Mutating a minibinder against a TRASH domain-containing protein

A phenylalanine projects from a helix of the target, a TRASH domain-containing protein from Percomorphaceae, into the site covered by an 82-residue minibinder. All structures and binding outcomes here are computed, not measured.

Target sequence: MNFVCTLACSQEFKRVNNITGTCAYCKNERIIKDAKRIDNEDCFFCRDTCVILLRHQLKKKWGKHCESCAYCFSVSKTVVTAEYEGTYKEFCSEDCSSNYKIFCTCNETCSAR

Starting binder: SKLSKKKRKLRIAKQFKKLMRLARYMSEKTFYYRVKRIFEKNGVSLSDKKLKLASTKLYRQSQFISEKNHMKAIRFIVKAIN

Predicted starting complex, target first:
């Protein structure tokens, strides 16, 4: 007999997705509105201003770095640059550059009709 | 036609949006077959390699609660298909 939680849990998930956690910038326990992967760590943020401030802090600390990987969207100290279709793209790793190439520049999609 | 492709891309994006909300309740393998089904229903043919990459990318981003991350991944996938 399971009458504890099936419907109630489903309704709570559907209506409100207000997960709390520690904000990576302000360190306060808050409702999390955004997340970024930074140097292979998942970082959570309570508001857009904290994201902006952390990005500024990383720019000061790391200088030129990968601010948003073109494939996985991670922020990384390491940056890999590659040219695709006349534009330069920045990646957090060679693996992401390779996956981008396979997915976005392969002719297989064109031959599919 | 350009309009027909745009309409299909919008339909696919809506279907992925719904799927990603459910990703927490399914295995990555189950999610893969649901992604495959969405592409098939909309007449998009991808190589197995591209299909796996698309599924992995969507599943990875579905672990974030924010729909902002979901929509970034969906737009990337939809923009990359013809």
């Amino acid at each position: 007999m399971n009458f504890v939680c099936t419907l109630a849990c489903s309704q709570e998930f559907k209506r409100v997705n207000n997960i709390t956690g520690t904000c990576a910038y302000c360190k306060n326990e808050r409702i999390i509105k955004d997340a970024k992967r930074i140097d292979n760590e998942d970082c959570f943020f309570c508001r857009d201003t904290c994201v902006i401030l952390l990005r500024h802090q990383l720019k000061k600390k790391w200088g030129k770095h990968c601010e948003s990987c073109a494939y996985c969207f991670s922020v990384s100290k390491t940056v890999v640059t590659a040219e695709y279709e006349g534009t330069y793209k920045e990646f957090c790793s060679e693996d992401c550059s390779s996956n981008y190439k396979i997915f976005c520049t392969c002719n297989e999609t064109c031959s599919a009709r | 036609s350009k309009l027909s492709k745009k309409k299909r891309k919008l339909r696919i994006a809506k279907q992925f949006k719904k799927l990603m909300r459910l990703a927490r309740y399914m295995s990555e393998k189950t999610f893969y077959y649901r992604v495959k089904r969405i592409f098939e229903k909309n007449g998009v043919s991808l190589s197995d390699k591209k299909l796996k990459l698309a599924s992995t990318k969507l599943y990875r981003q579905s672990q974030f609660i924010s729909e902002k991350n979901h929509m970034k991944a969906i737009r990337f996938i939809v923009k990359a298909i013809n």

That phenylalanine is Phe103. In the starting model it meets Lys50, Leu53 and Ala54 of binder helix 3, and Phe76, Ile77 and Ala80 of helix 4. The binder loop between these helices reaches toward the target's Ile19 and Ala35. Each variant is built on the current lead, initially the starting binder, and compared with it.

1. Judged against the starting binder, K50D/I65L is predicted to bind far more weakly. Lys50, in helix 3, packs on the target's Phe103 and hydrogen-bonds to the Cys106 backbone, while Ile65, in the loop, rests on the target's Asn17 and Ile19. The variant yields no reliable pose. A short, acidic aspartate may be a poor substitute for lysine here, but the two mutations cannot be separated.

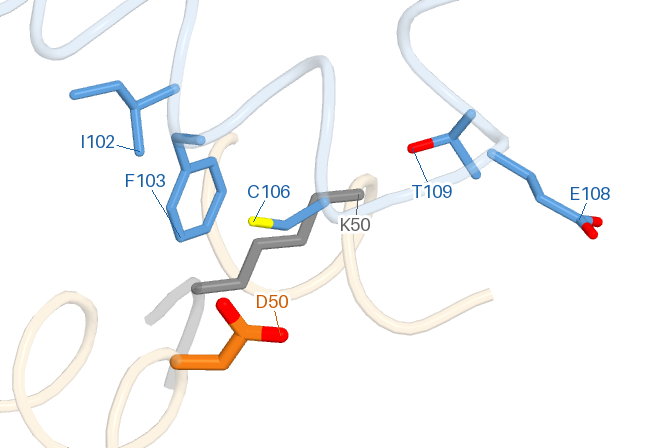
K50D beside the target's Ile102, Phe103 and Cys106, with the old side chain gray, the new one orange and target residues blue. These views use one predicted model apiece and draw its polar contacts as dashes; the text counts only contacts that most of the models share.

2. The I65P variant is expected to bind much more strongly. Proline trades the target's Asn17 and Ile19 for Ala35 and Phe44, both on strands. Binder Gln61 gains a hydrogen bond to the target's Cys72 backbone, and binder Asn69 exchanges its bond to the Ala35 backbone for packing on Phe73. The rigid ring may hold the loop in a shape that fits this surface. I65P becomes the current lead.

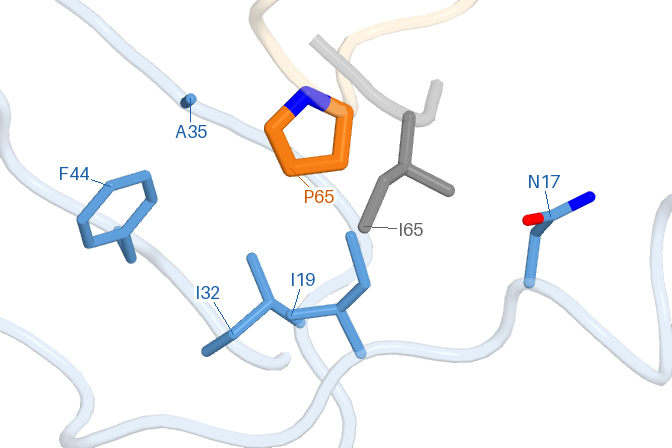
I65P with the target's Asn17, Ile19, Ala35 and Phe44.

3. For N69M, the predicted outcome is a loss of affinity. Methionine, in helix 4, packs on the target's Phe73 as asparagine does, but the pose shifts and binder Gln61 loses hold of Cys72 and Phe73. The longer side chain seems to cost its neighbors more than it adds.

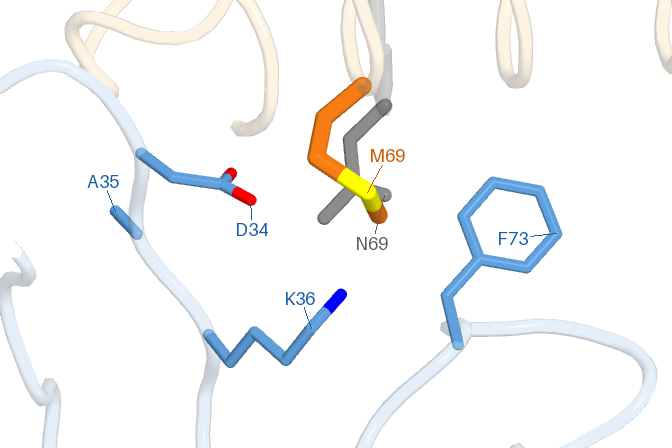
N69M with the target's Asp34, Ala35 and Phe73.

4. Predicted affinity for F64L goes down. Phe64, in the loop, lies against the target's Ala35 and Asp42. With leucine, the binder docks differently and this position has no lasting contact. In this background, the smaller side chain apparently fails to keep the loop seated.

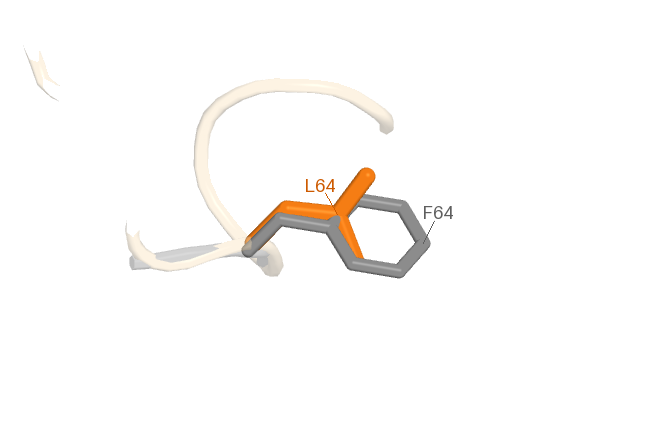
F64L with the old binder overlaid on the new pose, and no target residue near enough to draw.

5. Against the current lead, K57L is predicted to confer greatly diminished binding. Lys57, in helix 3, packs on the target's Tyr71 and hydrogen-bonds to its backbone. Leucine cannot make that bond, and no dependable pose emerges. The bond may help position this version of the binder.

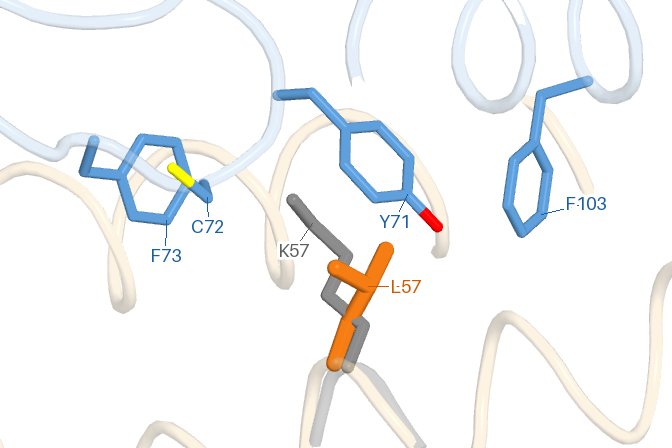
K57L overlaid on the earlier design's pose, near the target's Tyr71, Cys72 and Phe73.

6. The Y25M variant is predicted to bind less strongly. Tyr25, in another binder loop, has no regular partner, whereas methionine reaches the target's Glu12. Other contacts rearrange, with binder Gln61 and Asn69 no longer packing on the target's Phe73. The peripheral gain does not appear to repay the central losses.

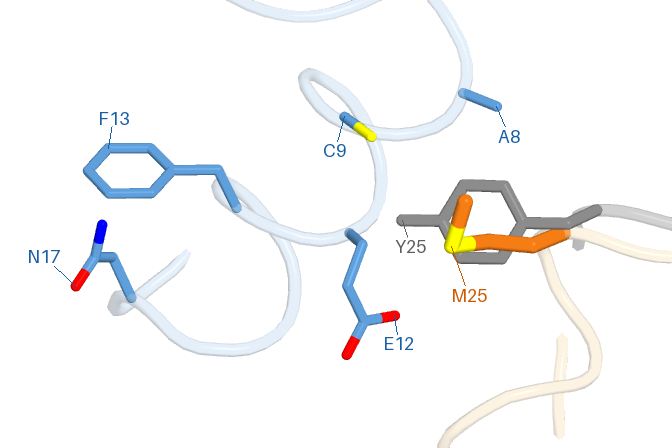
Y25M with the target's Cys9, Glu12 and Phe13.

7. For P65L, the prediction is a large loss of affinity. The pose shifts, and leucine settles on the target's Ile19 instead of Ala35 and Phe44, much like the original isoleucine. A hydrophobic side chain alone evidently does not reproduce proline's effect on the loop.

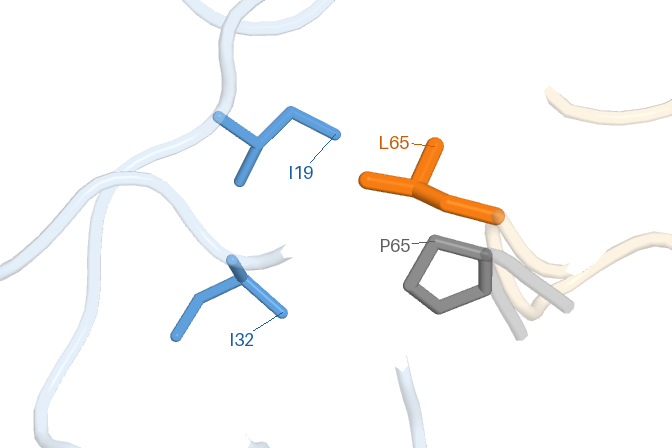
P65L with the old binder overlaid on the new pose, near the target's Ile19 and Ile32.

8. Predicted affinity for L46Y/L53M stays about the same. Tyrosine brings loop position 46 into contact with the target's Phe103. Methionine, in helix 3, keeps leucine's contacts with Asn99, Ile102 and Phe103 and adds Tyr71. However, binder Gln61 and Asn69 let go of the target's Phe73, so gains and losses may cancel. Neither mutation is kept.

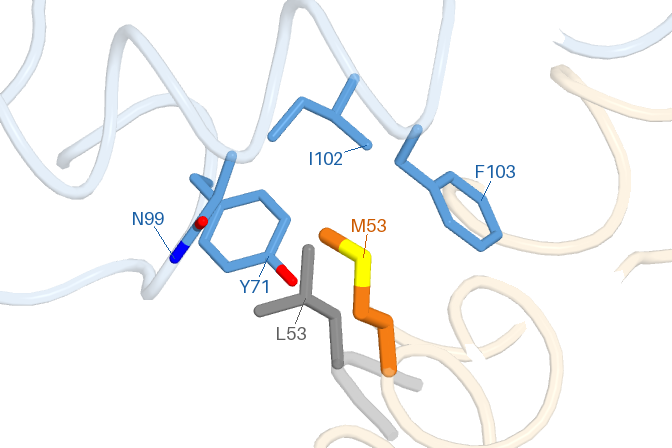
L53M with the target's Tyr71, Asn99, Ile102 and Phe103.

9. Relative to the current lead, F76W is expected to weaken binding sharply. Phe76, in helix 4, sits among the target's Tyr71, Tyr100 and Phe103. Tryptophan keeps these partners, touches Cys104 and hydrogen-bonds to the Ala70 backbone, while binder Asn69 leaves Phe73. The contacts do not readily explain so large a drop, though the bigger ring may crowd this aromatic cluster.

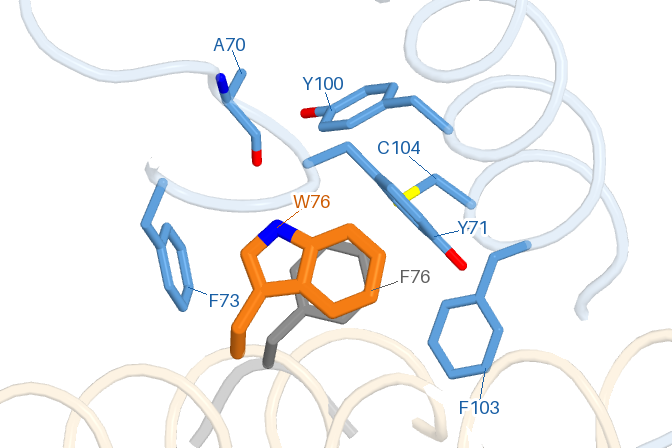
F76W with the target's Ala70, Tyr71, Tyr100 and Phe103.

10. The P65R variant is computed to bind far less strongly. Arginine also lands on the target's Ile19, and the pose shifts. Binder Gln61 loses Cys72 and Phe73, and binder Arg60 approaches the like charge of the target's Arg37. Isoleucine, leucine and arginine all miss proline's seat on Ala35 and Phe44, which points to loop geometry.

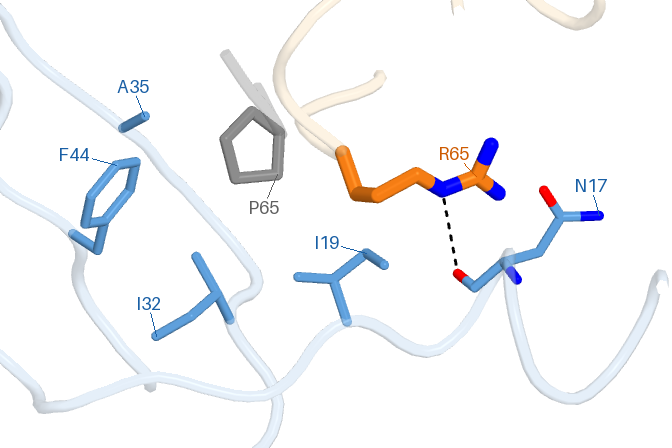
P65R with the target's Ile19, Ala35 and Phe44.

11. K57V has a large loss of affinity as its predicted outcome. Valine cannot supply lysine's hydrogen bond to the target's Tyr71 backbone, and the model finds no convincing pose. Its short, branched side chain is also a generally poor fit for a helix.

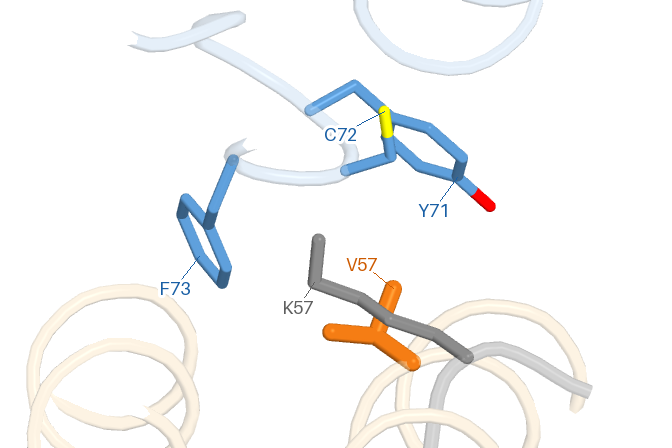
K57V with the target's Tyr71, Cys72 and Phe73.

12. Predicted affinity for K17Q/K50S falls steeply. Lys50, which in the current lead packs on the target's Phe103 and hydrogen-bonds to Asn107, becomes a serine with no stable contact. The binder adopts another pose, in which position 17 of helix 1, previously unengaged, meets the target's Cys72 and Phe73. Both variants that shorten Lys50 fare badly, but each carries a second mutation.

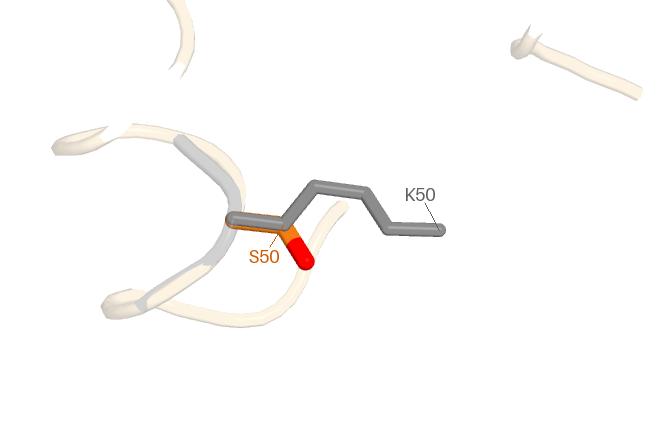
K50S with the old binder overlaid on the new pose, and no target residue close enough to show.

13. Compared with the current lead, L53I confers much weaker predicted binding. Isoleucine keeps the target's Ile102 and Phe103 but swaps Asn99 for Tyr71, and the pose shifts. Leucine and methionine both reach Asn99, so branching next to the backbone may be what fits poorly.

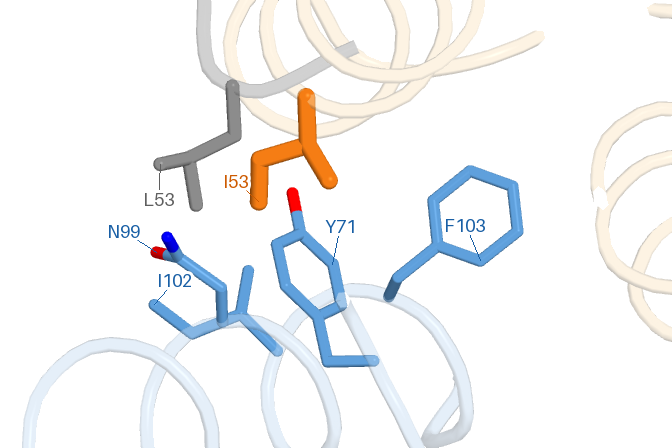
L53I with the target's Tyr71, Asn99, Ile102 and Phe103.

14. The K57A/K72R variant is predicted to bind much less strongly. Alanine removes the side chain that engages the target's Tyr71, and arginine replaces a helix 4 lysine that packs on the target's Phe73. No trustworthy pose results. This resembles the earlier mutations at 57, although K72R may contribute.

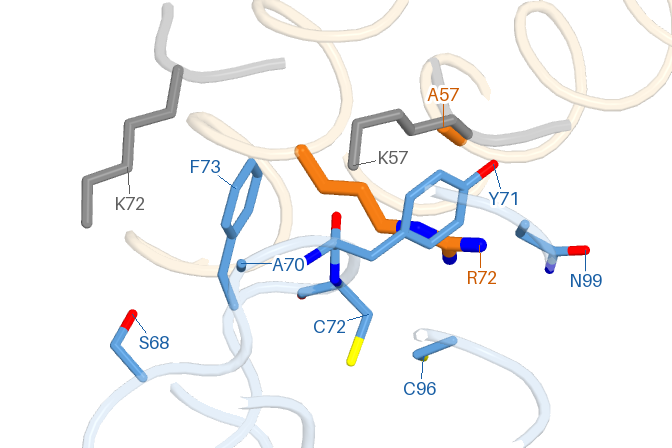
K57A/K72R overlaid on the earlier design's pose, near the target's Tyr71, Cys72 and Phe73.

15. For K57L/F64L, the predicted outcome is a gain of affinity. In a shifted pose, Leu57 packs on the target's Tyr71 without the hydrogen bond, and Leu64 retains phenylalanine's partners, Ala35 and Asp42. Each mutation is unfavorable alone, so the benefit belongs to the pair, and lysine's bond proves dispensable. Perhaps the leucines together allow a seating that neither supports singly. This variant becomes the current lead.

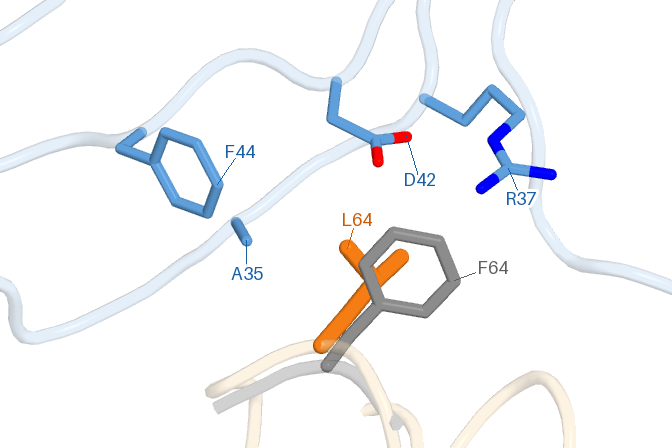
F64L with the target's Ala35, Arg37, Asp42 and Phe44.

16. Predicted affinity for A80V is essentially unchanged. Alanine and valine both pack on the target's Phe103 from helix 4. There seems to be room for the extra bulk but no reward for it, and alanine stays.

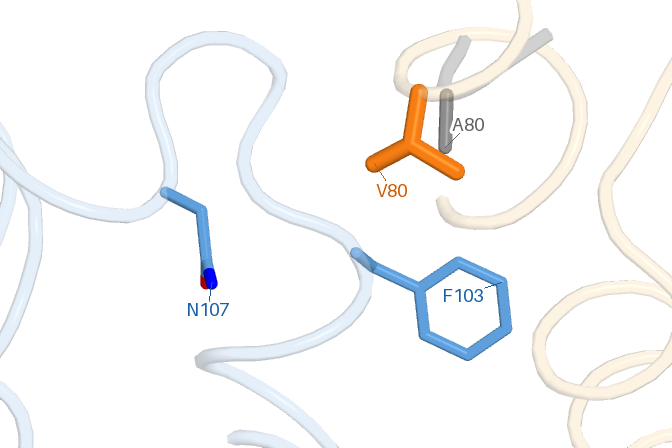
A80V with the target's Phe103 and Asn107.

17. Judged against the current lead, L46E is computed to confer improved binding. Neither leucine nor glutamate makes a persistent target contact from this loop position, though the pose shifts. The contacts do not explain the gain. An exposed site on a strongly basic binder may simply suit an acidic residue. L46E is carried forward.

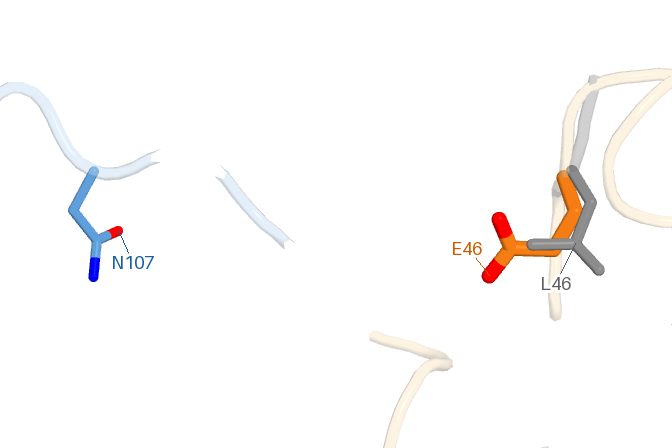
L46E with the target's Asn107.

18. The L64A variant is expected to bind less strongly. Leucine packs on the target's Ala35 and Asp42, whereas alanine only grazes Ala35, and neighboring binder Pro65 loses its own Ala35 contact. The loop appears to need more bulk than a methyl group here, so leucine stays.

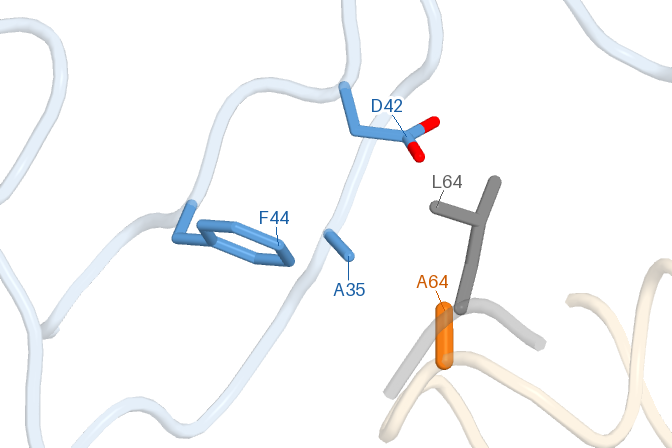
L64A with the target's Ala35, Asp42 and Phe44.

The best design overall is L46E/K57L/F64L/I65P. It has a confidently modelled interface and is predicted to bind far better than the starting binder.

Final binder: SKLSKKKRKLRIAKQFKKLMRLARYMSEKTFYYRVKRIFEKNGVSESDKKLKLASTLLYRQSQLPSEKNHMKAIRFIVKAIN

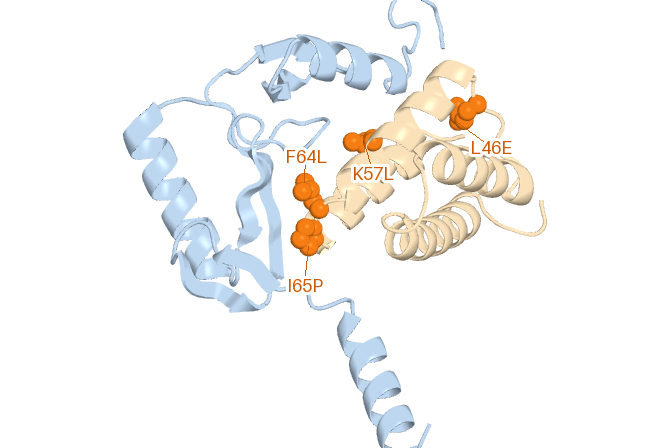
The final complex, with the target pale blue, the binder pale orange and side chains that differ from the start as orange spheres.

The predictions favor a binder that surrounds the target's Phe103 with mostly nonpolar packing from positions 50, 53, 54, 76, 77 and 80. Position 53 suits leucine, and methionine is tolerated alongside L46Y. Position 76 suits phenylalanine, and position 80 accepts alanine or valine. Keeping Lys50 is prudent, though it is never mutated alone.

On the target's Tyr71, Cys72 and Phe73 loop, the models favor Gln61 for a backbone hydrogen bond, Asn69 for packing, and leucine at 57 provided 64 is also leucine. On the strands bearing Ala35, Asp42 and Phe44, they favor that Leu64 followed by Pro65, the source of the largest predicted gain. Glutamate is preferred to leucine at 46, without a direct contact.

The predictions argue against isoleucine at 53, tryptophan at 76, methionine at 25 or 69, alanine at 64, replacing Pro65, and introducing either Leu57 or Leu64 without the other.